# Varying a minibinder against a UspA domain-containing protein

Our target was a UspA domain-containing protein from Eggerthellaceae. The site had two neighbouring parts: a short strand with its flanking loops, and a helical surface mixing aromatic, aliphatic and charged side chains.

Here is the target: MKYKNILVPYDGSNPSKNALSTALEYVDLGVAGKVTAFFAAPIPQFETQDFLIAEQISGSQPLTPEQTAEMQRRYIEFHREKLAKDLGAVAEEAGNALVIAIGQGKPSKAILEYAHTHHIDLIVMGSRGLSAVAGVLGSVSYAVLRNAECPVMIER

And here is the starting minibinder, 89 residues long: SSKTESEVLEEADSKKVKLKAELSSEELVDFLMGVLKAVEKFGDEIPDKGSIDVEFDGYEYDIYKDGNRVVVVQTDSDGDVTVVKFRFQ

Structure prediction before any mutation:
């Protein structure tokens, strides 16, 4: 088995769907053991200076740390459910070979950190997400290519 | 939509604004989650430094975006308006 752990950054775009399909074909061919579909959820920061709803809802107080943590937890779970639903039958067919993971923050940093800490030995990713610039690698793909500690496959 | 941030906020100022004293902590979290879900669903449709006016999950949303900064005006079925400003890291 050439690859034990493949990471597929997945945002629901066609390039990311193609990347996932390719990685899962490697599992079917006995080339790979496990595939992780990974989405980096953004971290919202509510502006206390211009936060009308915080002022109107909480008086003059910002959100408490507990309220902020609960929102972040629910936002991550929302993205996990959305990814699971989008994968649907693909996840059912792959069974234990496909793992869903949600990271936080800037996508390239989250991808690289996950790959390092989980001993990813191949990253298969799309050339671009939803960017408008045709024929050019997206900023996330470019940053991952420059900094990955394992091979990276760019799927069109 | 081509509304500027100022136009979005001026429209909100002409409407009722719901006060914190009317929301529990859980209701505040539920409200903010609704805002984030609307931004997730429609955010890619908004031109930079522009806005969109959408109906989602029983509310009307006017969502302005400037890079990673977002201003949302939510209007409920009673016409009550709540404004949220935030940015993504």

The binder laid its second helix against the target's helical surface, from Gln67 to Lys82, while its fourth strand and tail paired with the backbone of target Ile43, Gln45 and Glu47. Nothing was measured at the bench; every structure and every effect on binding was computed. We will compare each candidate with its parent, the best design up to that point.

## p.Asp13Ala

For the binder in complex with the target, p.Asp13Ala was predicted to enhance affinity. Asp13, in the binder's first helix, had no steady partner on the target, whereas alanine settled against target Ile53. Elsewhere, binder Lys85 lost its contact with target Asp50.

A charged carboxylate is a poor neighbour for an isoleucine, so a small methyl group probably suited this spot better. This candidate became the parent.

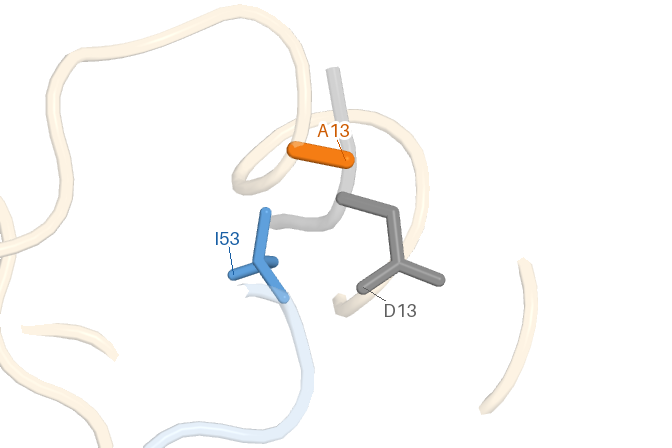
Here we see p.Asp13Ala beside target Ile53, with the old side chain in gray, the new one in orange and the target in blue. In every panel, a dashed line is a polar contact in that particular model; the description keeps to bonds found in a majority of the models.

## p.Leu19Lys and p.Val84Lys

Under p.Leu19Lys and p.Val84Lys, the modelled interface became weaker. Leu19, in a binder loop, had rested on target Ile57, but lysine only grazed target Gln56 and Ser58. On the binder's fourth strand, Lys84 kept valine's contact with target Phe46 and added a salt bridge to target Asp50. Binder Lys20 also leaned onto target Gln61, and binder Glu40 lost a hydrogen bond to target Tyr75.

Putting charges beside hydrophobic surfaces may have cost more than the salt bridge repaid, though we cannot divide the blame between the mutations. The parent stayed.

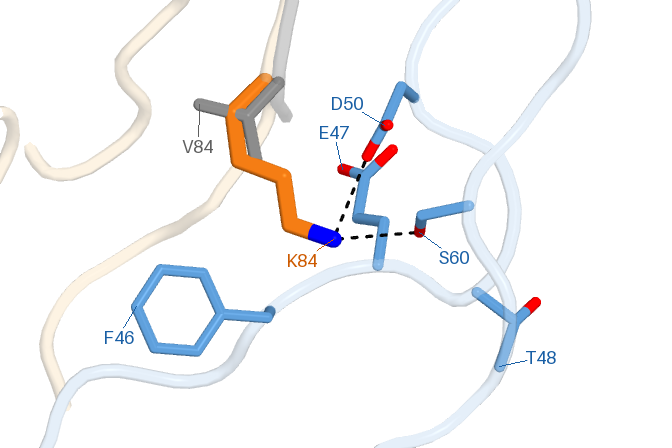
This view shows p.Val84Lys with target Phe46, Glu47, Thr48, Asp50 and Ser60.

## p.Lys18Tyr and p.Arg87Glu

With p.Lys18Tyr and p.Arg87Glu introduced, what we saw was looser predicted binding. Binder loop position 18 was peripheral either way, brushing target Phe51 as lysine and target Gln56 as tyrosine. On the fourth strand, binder residue 87 kept its backbone hydrogen bond to target Gln45 but lost its salt bridge to target Glu47.

An acid now sat near another acid, which makes the charge reversal the likelier cause, although it was not tested alone. Neither mutation was kept.

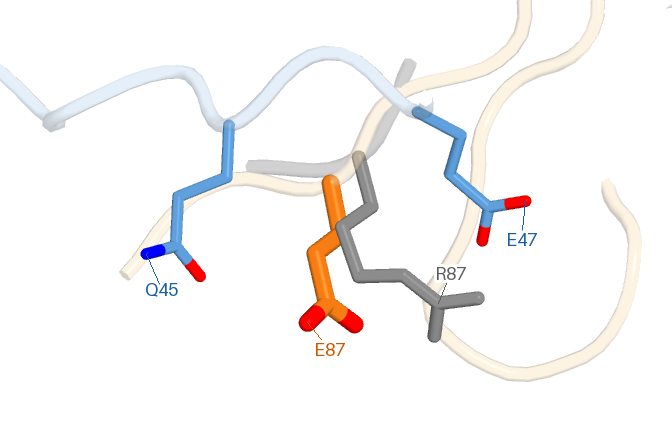
Here p.Arg87Glu appears with target Gln45 and Glu47.

## p.Leu36Met and p.Arg69Leu

Placed in the parent, p.Leu36Met and p.Arg69Leu shifted computed binding unfavorably. In the binder's second helix, Met36 touched target Pro44, Phe46 and Tyr75, just as leucine had. On its third strand, Arg69 had lain against target Glu47, and leucine found no lasting contact. Hydrogen bonds also vanished between binder Glu40 and target Tyr75, and between binder Gln89 and target Gln45.

Removing a positive charge near that target glutamate could have mattered, as could methionine's greater flexibility. The pair was set aside.

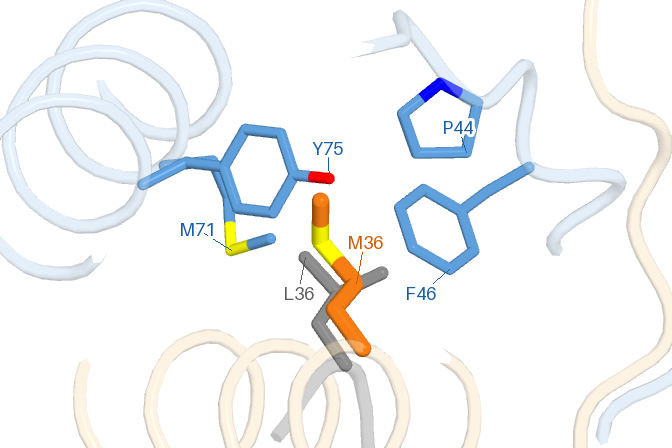
We see p.Leu36Met among target Pro44, Phe46, Met71 and Tyr75.

## p.Lys20Pro

In the modelled complex, p.Lys20Pro was an affinity-neutral change. The binder's loop lysine had touched target Gln49 and Phe51, hydrogen bonding to the former and to the backbone of target Gln61. Proline merely skimmed target Gln49 and Phe51, and the bond from binder Glu40 to target Tyr75 disappeared again.

Notice how much went at no evident cost. Perhaps these polar groups were about as well satisfied by water. The parent was retained.

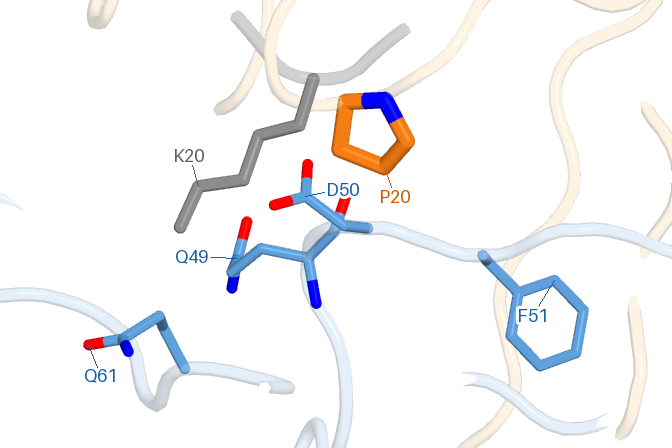
This close-up shows p.Lys20Pro with target Gln49, Asp50, Phe51 and Gln61.

## p.Ala21Ser and p.Glu40Asp

Under p.Ala21Ser and p.Glu40Asp, the interface was predicted to become stronger. Binder Ala21, in a loop, had made no regular contact, while serine hydrogen bonded to target Asp50 through both backbone and side chain. In the binder's second helix, Asp40 preserved glutamate's contact with target Phe78 and its salt bridge to target Lys82, giving up the bond to target Tyr75.

The new loop bonds may have helped, or the shorter acid may have held its salt bridge with less loss of freedom. Neither mutation can take sole credit, and both went into the new parent.

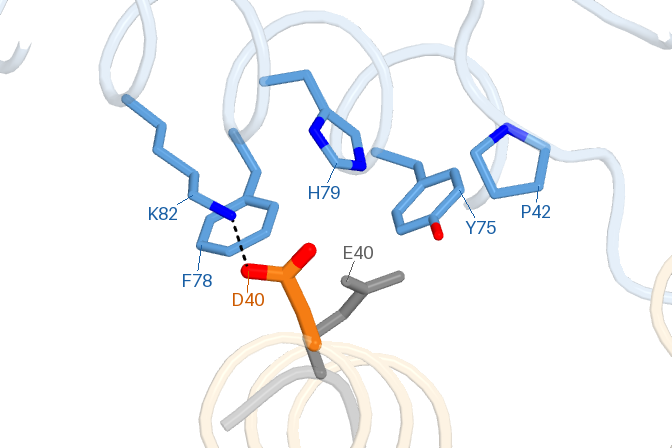
Here p.Glu40Asp is drawn with target Pro42, Tyr75, Phe78, His79 and Lys82.

## p.Lys37Asp

With p.Lys37Asp, we saw much looser binding in the prediction. This residue of the binder's second helix touched target Phe78 both before and after, and binder Asp40 even gained packing against target Lys82, so the contacts alone do not explain the drop.

One inference is that lysine's long hydrocarbon stem covered the aromatic ring in a way a short carboxylate could not. Aspartate also favors helices less, and it sat about a turn from the binder's own Asp40. Lysine stayed.

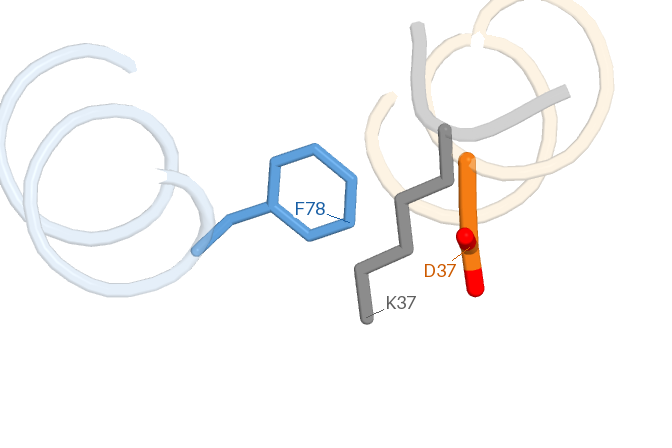
This view pairs p.Lys37Asp with target Phe78.

## p.Lys20Arg

Placed in the parent, p.Lys20Arg left predicted binding about where it was. In this parent, the binder's loop lysine touched target Thr48, bonded to the backbone of target Gln49, and held target Asp50 by a salt bridge and a backbone hydrogen bond. Arginine bonded instead to the backbones of target Glu47 and Gln61.

With proline and arginine both tolerated, the position appeared to ask little of its side chain. The parent was unchanged.

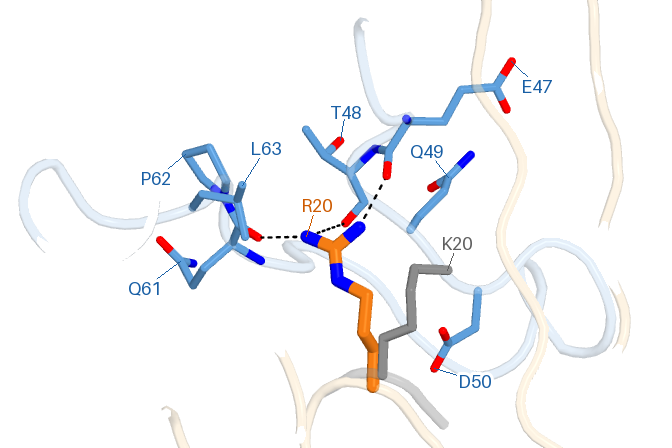
We see p.Lys20Arg with target residues including Glu47, Thr48, Gln49, Asp50 and Gln61.

## p.Ser25Leu and p.Gln89Tyr

For the bound minibinder, p.Ser25Leu with p.Gln89Tyr was computed to reduce affinity. Early in the binder's second helix, Ser25 had hydrogen bonded to target Gln67; leucine simply lay against target Glu66 and Gln67. Nearby contacts slid, with binder Leu28 trading target Leu63 for Gln67, and binder Val29 trading target Gln67 for Glu70.

At the binder's tail, Tyr89 kept glutamine's backbone bond to target Ile43 and its contact with target Gln45. That pointed toward the helix mutation, though this pair alone could not settle it. Neither was carried forward.

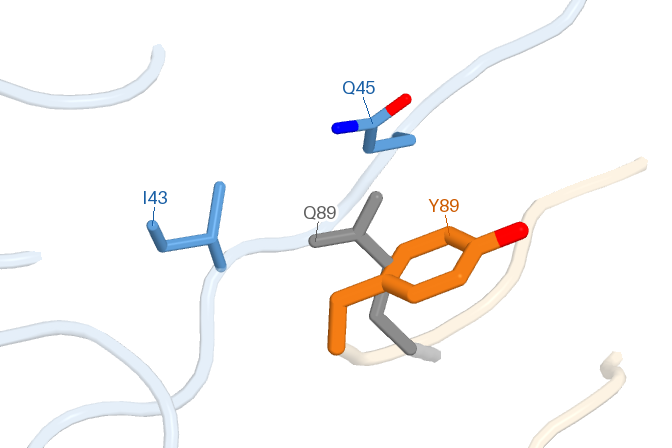
Here p.Gln89Tyr appears beside target Ile43 and Gln45.

## p.Leu36Ile and p.Lys37Trp

Under p.Leu36Ile and p.Lys37Trp, the computed interface weakened. Both sat in the binder's second helix. Isoleucine kept target Phe46 and Tyr75 but exchanged target Pro44 for Phe78, while tryptophan met target Phe78 as lysine had.

Isoleucine branches close to the backbone, which may have suited the helix and the pocket less well, and tryptophan may have been too bulky. We cannot separate those possibilities, and the parent stood.

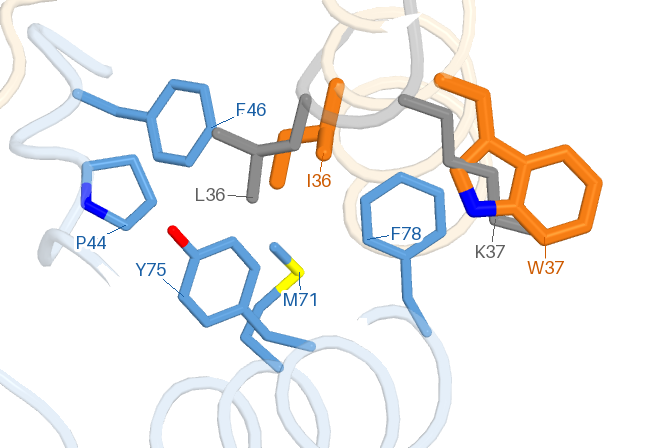
This close-up shows p.Leu36Ile and p.Lys37Trp with target Pro44, Phe46, Met71, Tyr75 and Phe78.

## p.Val70Phe

When p.Val70Phe was introduced, we saw tighter predicted binding. Neither valine nor phenylalanine at this position on the binder's third strand made a steady contact with the target, so the interface contacts offer no explanation.

The larger ring might have filled space within the binder and steadied its binding face, but that is conjecture. This candidate became the parent.

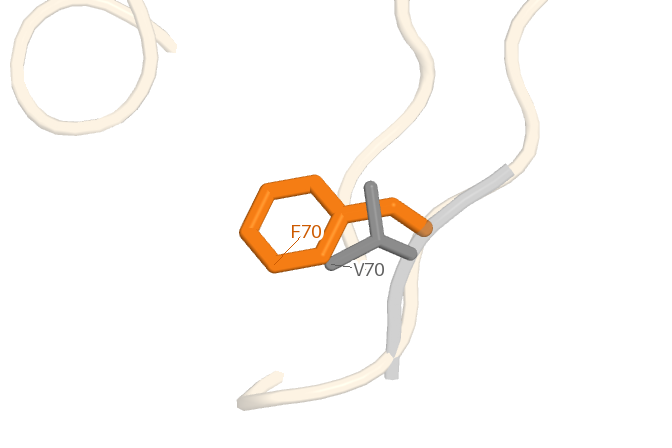
Here is p.Val70Phe, with no target residue near enough to draw.

## p.Phe88Ser

Placed in that parent, p.Phe88Ser moved modelled binding in the unfavorable direction. At the end of the binder's fourth strand, phenylalanine had covered target Pro42 and Pro44. Serine scarcely reached target Pro42 and Ile43.

Proline rings make good partners for aromatic faces, and a small polar side chain probably left that patch uncovered. Phenylalanine was kept.

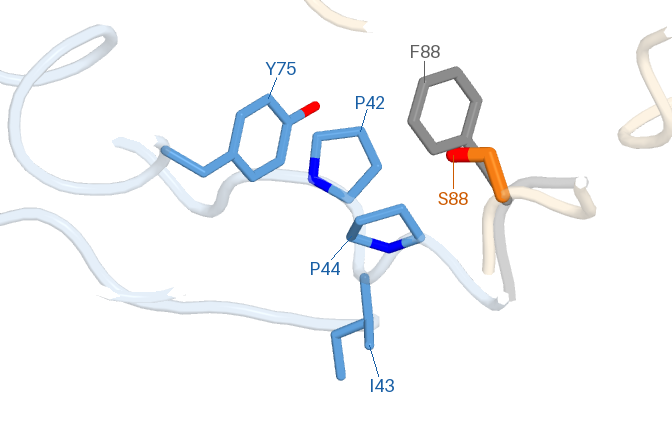
We see p.Phe88Ser with target Pro42, Ile43, Pro44 and Tyr75.

## p.Leu28Phe and p.Phe88Ile

In the complex, p.Leu28Phe with p.Phe88Ile was predicted to be affinity-reducing. In the binder's second helix, Phe28 kept leucine's contact with target Leu63 and added target Phe51. On the fourth strand, binder Ile88 reached target Pro42 but lost Pro44. The binder also shifted on the target: its Lys20 gained hydrogen bonds to target Glu55, Gln61 and Pro62, while its Ala13 left target Ile53.

Losing the proline contact echoed the serine result, though the extra bulk in the helix could also have contributed. Both mutations were dropped.

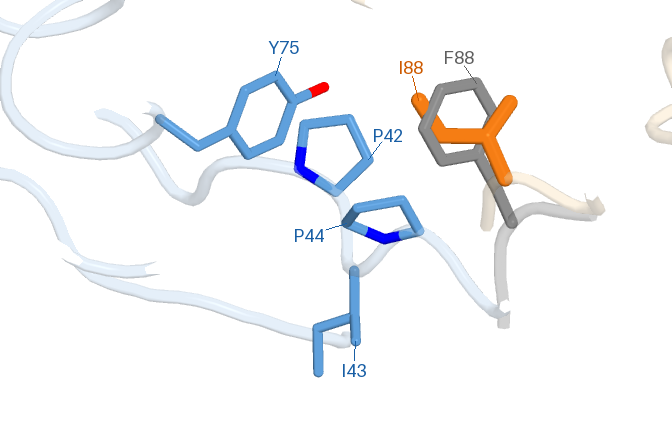
This view shows p.Phe88Ile with target Pro42, Ile43, Pro44 and Tyr75.

## p.Ser25Leu

Under p.Ser25Leu alone, the predicted interface became weaker. Once more, this binder helix position exchanged its hydrogen bond to target Gln67 for simple packing. Binder Leu28 again lost target Leu63, and binder Val29 moved from target Gln67 to Glu70. Farther off, binder Val17 gained target Leu52, and binder Lys85 lost target Phe51.

So the leucine was unfavorable without any change at the tail. The small hydroxyl probably helped seat the helix, and it remained in the parent.

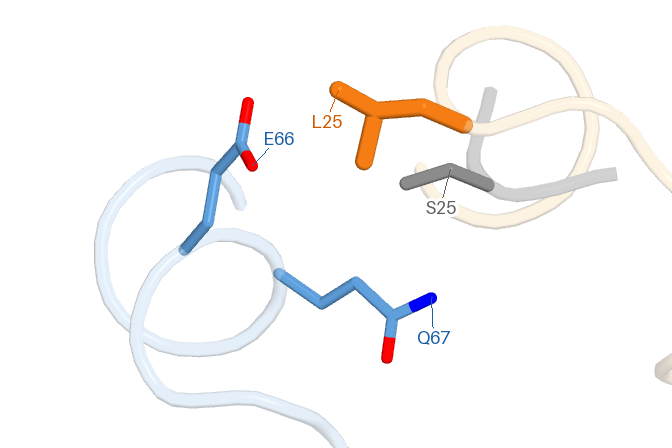
Here p.Ser25Leu is drawn with target Glu66 and Gln67.

## p.Met33His

With p.Met33His, what we saw was looser computed binding. From the middle of the binder's second helix, methionine had stretched across target Met71, Arg74 and Tyr75. Histidine kept the first two but lost the tyrosine.

A rigid, polar ring was presumably a poorer fit here than a flexible hydrophobic chain. The mutation was not kept.

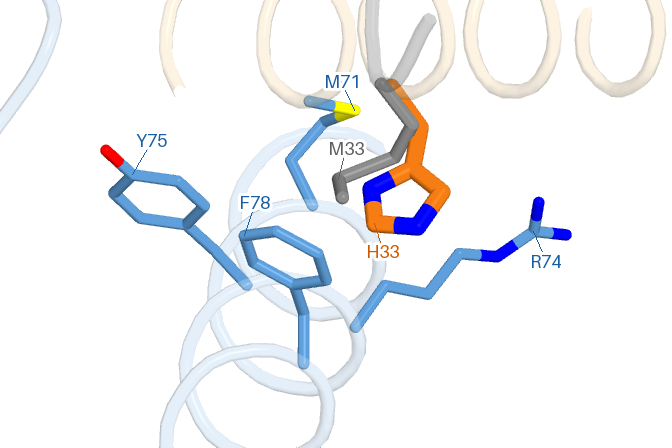
We see p.Met33His among target Met71, Arg74, Tyr75 and Phe78.

## What this target wanted from a binder

The best design carried p.Asp13Ala, p.Ala21Ser, p.Glu40Asp and p.Val70Phe. In the predictions it ranked far above the start, and its interface was modelled with confidence.

Here is its sequence: SSKTESEVLEEAASKKVKLKSELSSEELVDFLMGVLKAVDKFGDEIPDKGSIDVEFDGYEYDIYKDGNRFVVVQTDSDGDVTVVKFRFQ

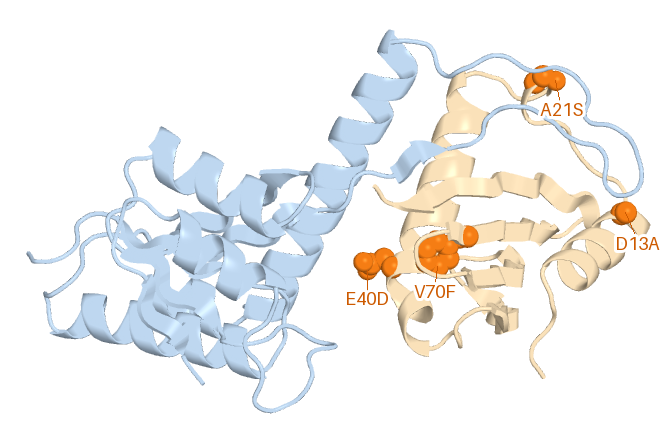
The whole final complex shows the target in pale blue and the binder in pale orange, with side chains that differ from the start as orange spheres.

So what should we take away? The predictions favored a binder helix with a hydrophobic face, Leu28, Val29, Leu32, Met33 and Leu36, spread over target Pro44, Phe46, Leu63, Met71 and Tyr75. Polar binder residues framed it: a small Ser25 bonded to target Gln67, acidic Glu26 and Asp30 met target Arg74, a long Lys37 lay on target Phe78, and Asp40 paired with target Lys82.

They also favored backbone pairing from binder Lys85, Arg87 and Gln89 to target Glu47, Gln45 and Ile43, with binder Val84 and Phe86 against target Phe46 and the aromatic binder Phe88 over the target's prolines. Elsewhere in the binder, they preferred alanine at 13 and phenylalanine at 70, while position 20 was tolerant.

The predictions argued most strongly against aspartate at binder position 37, and also against leucine at 25, histidine at 33 and serine at 88. More tentatively, because the mutations came in pairs, they discouraged lysines at hydrophobic binder positions 19 and 84, replacing binder Leu36, and removing positive charge near target Glu47.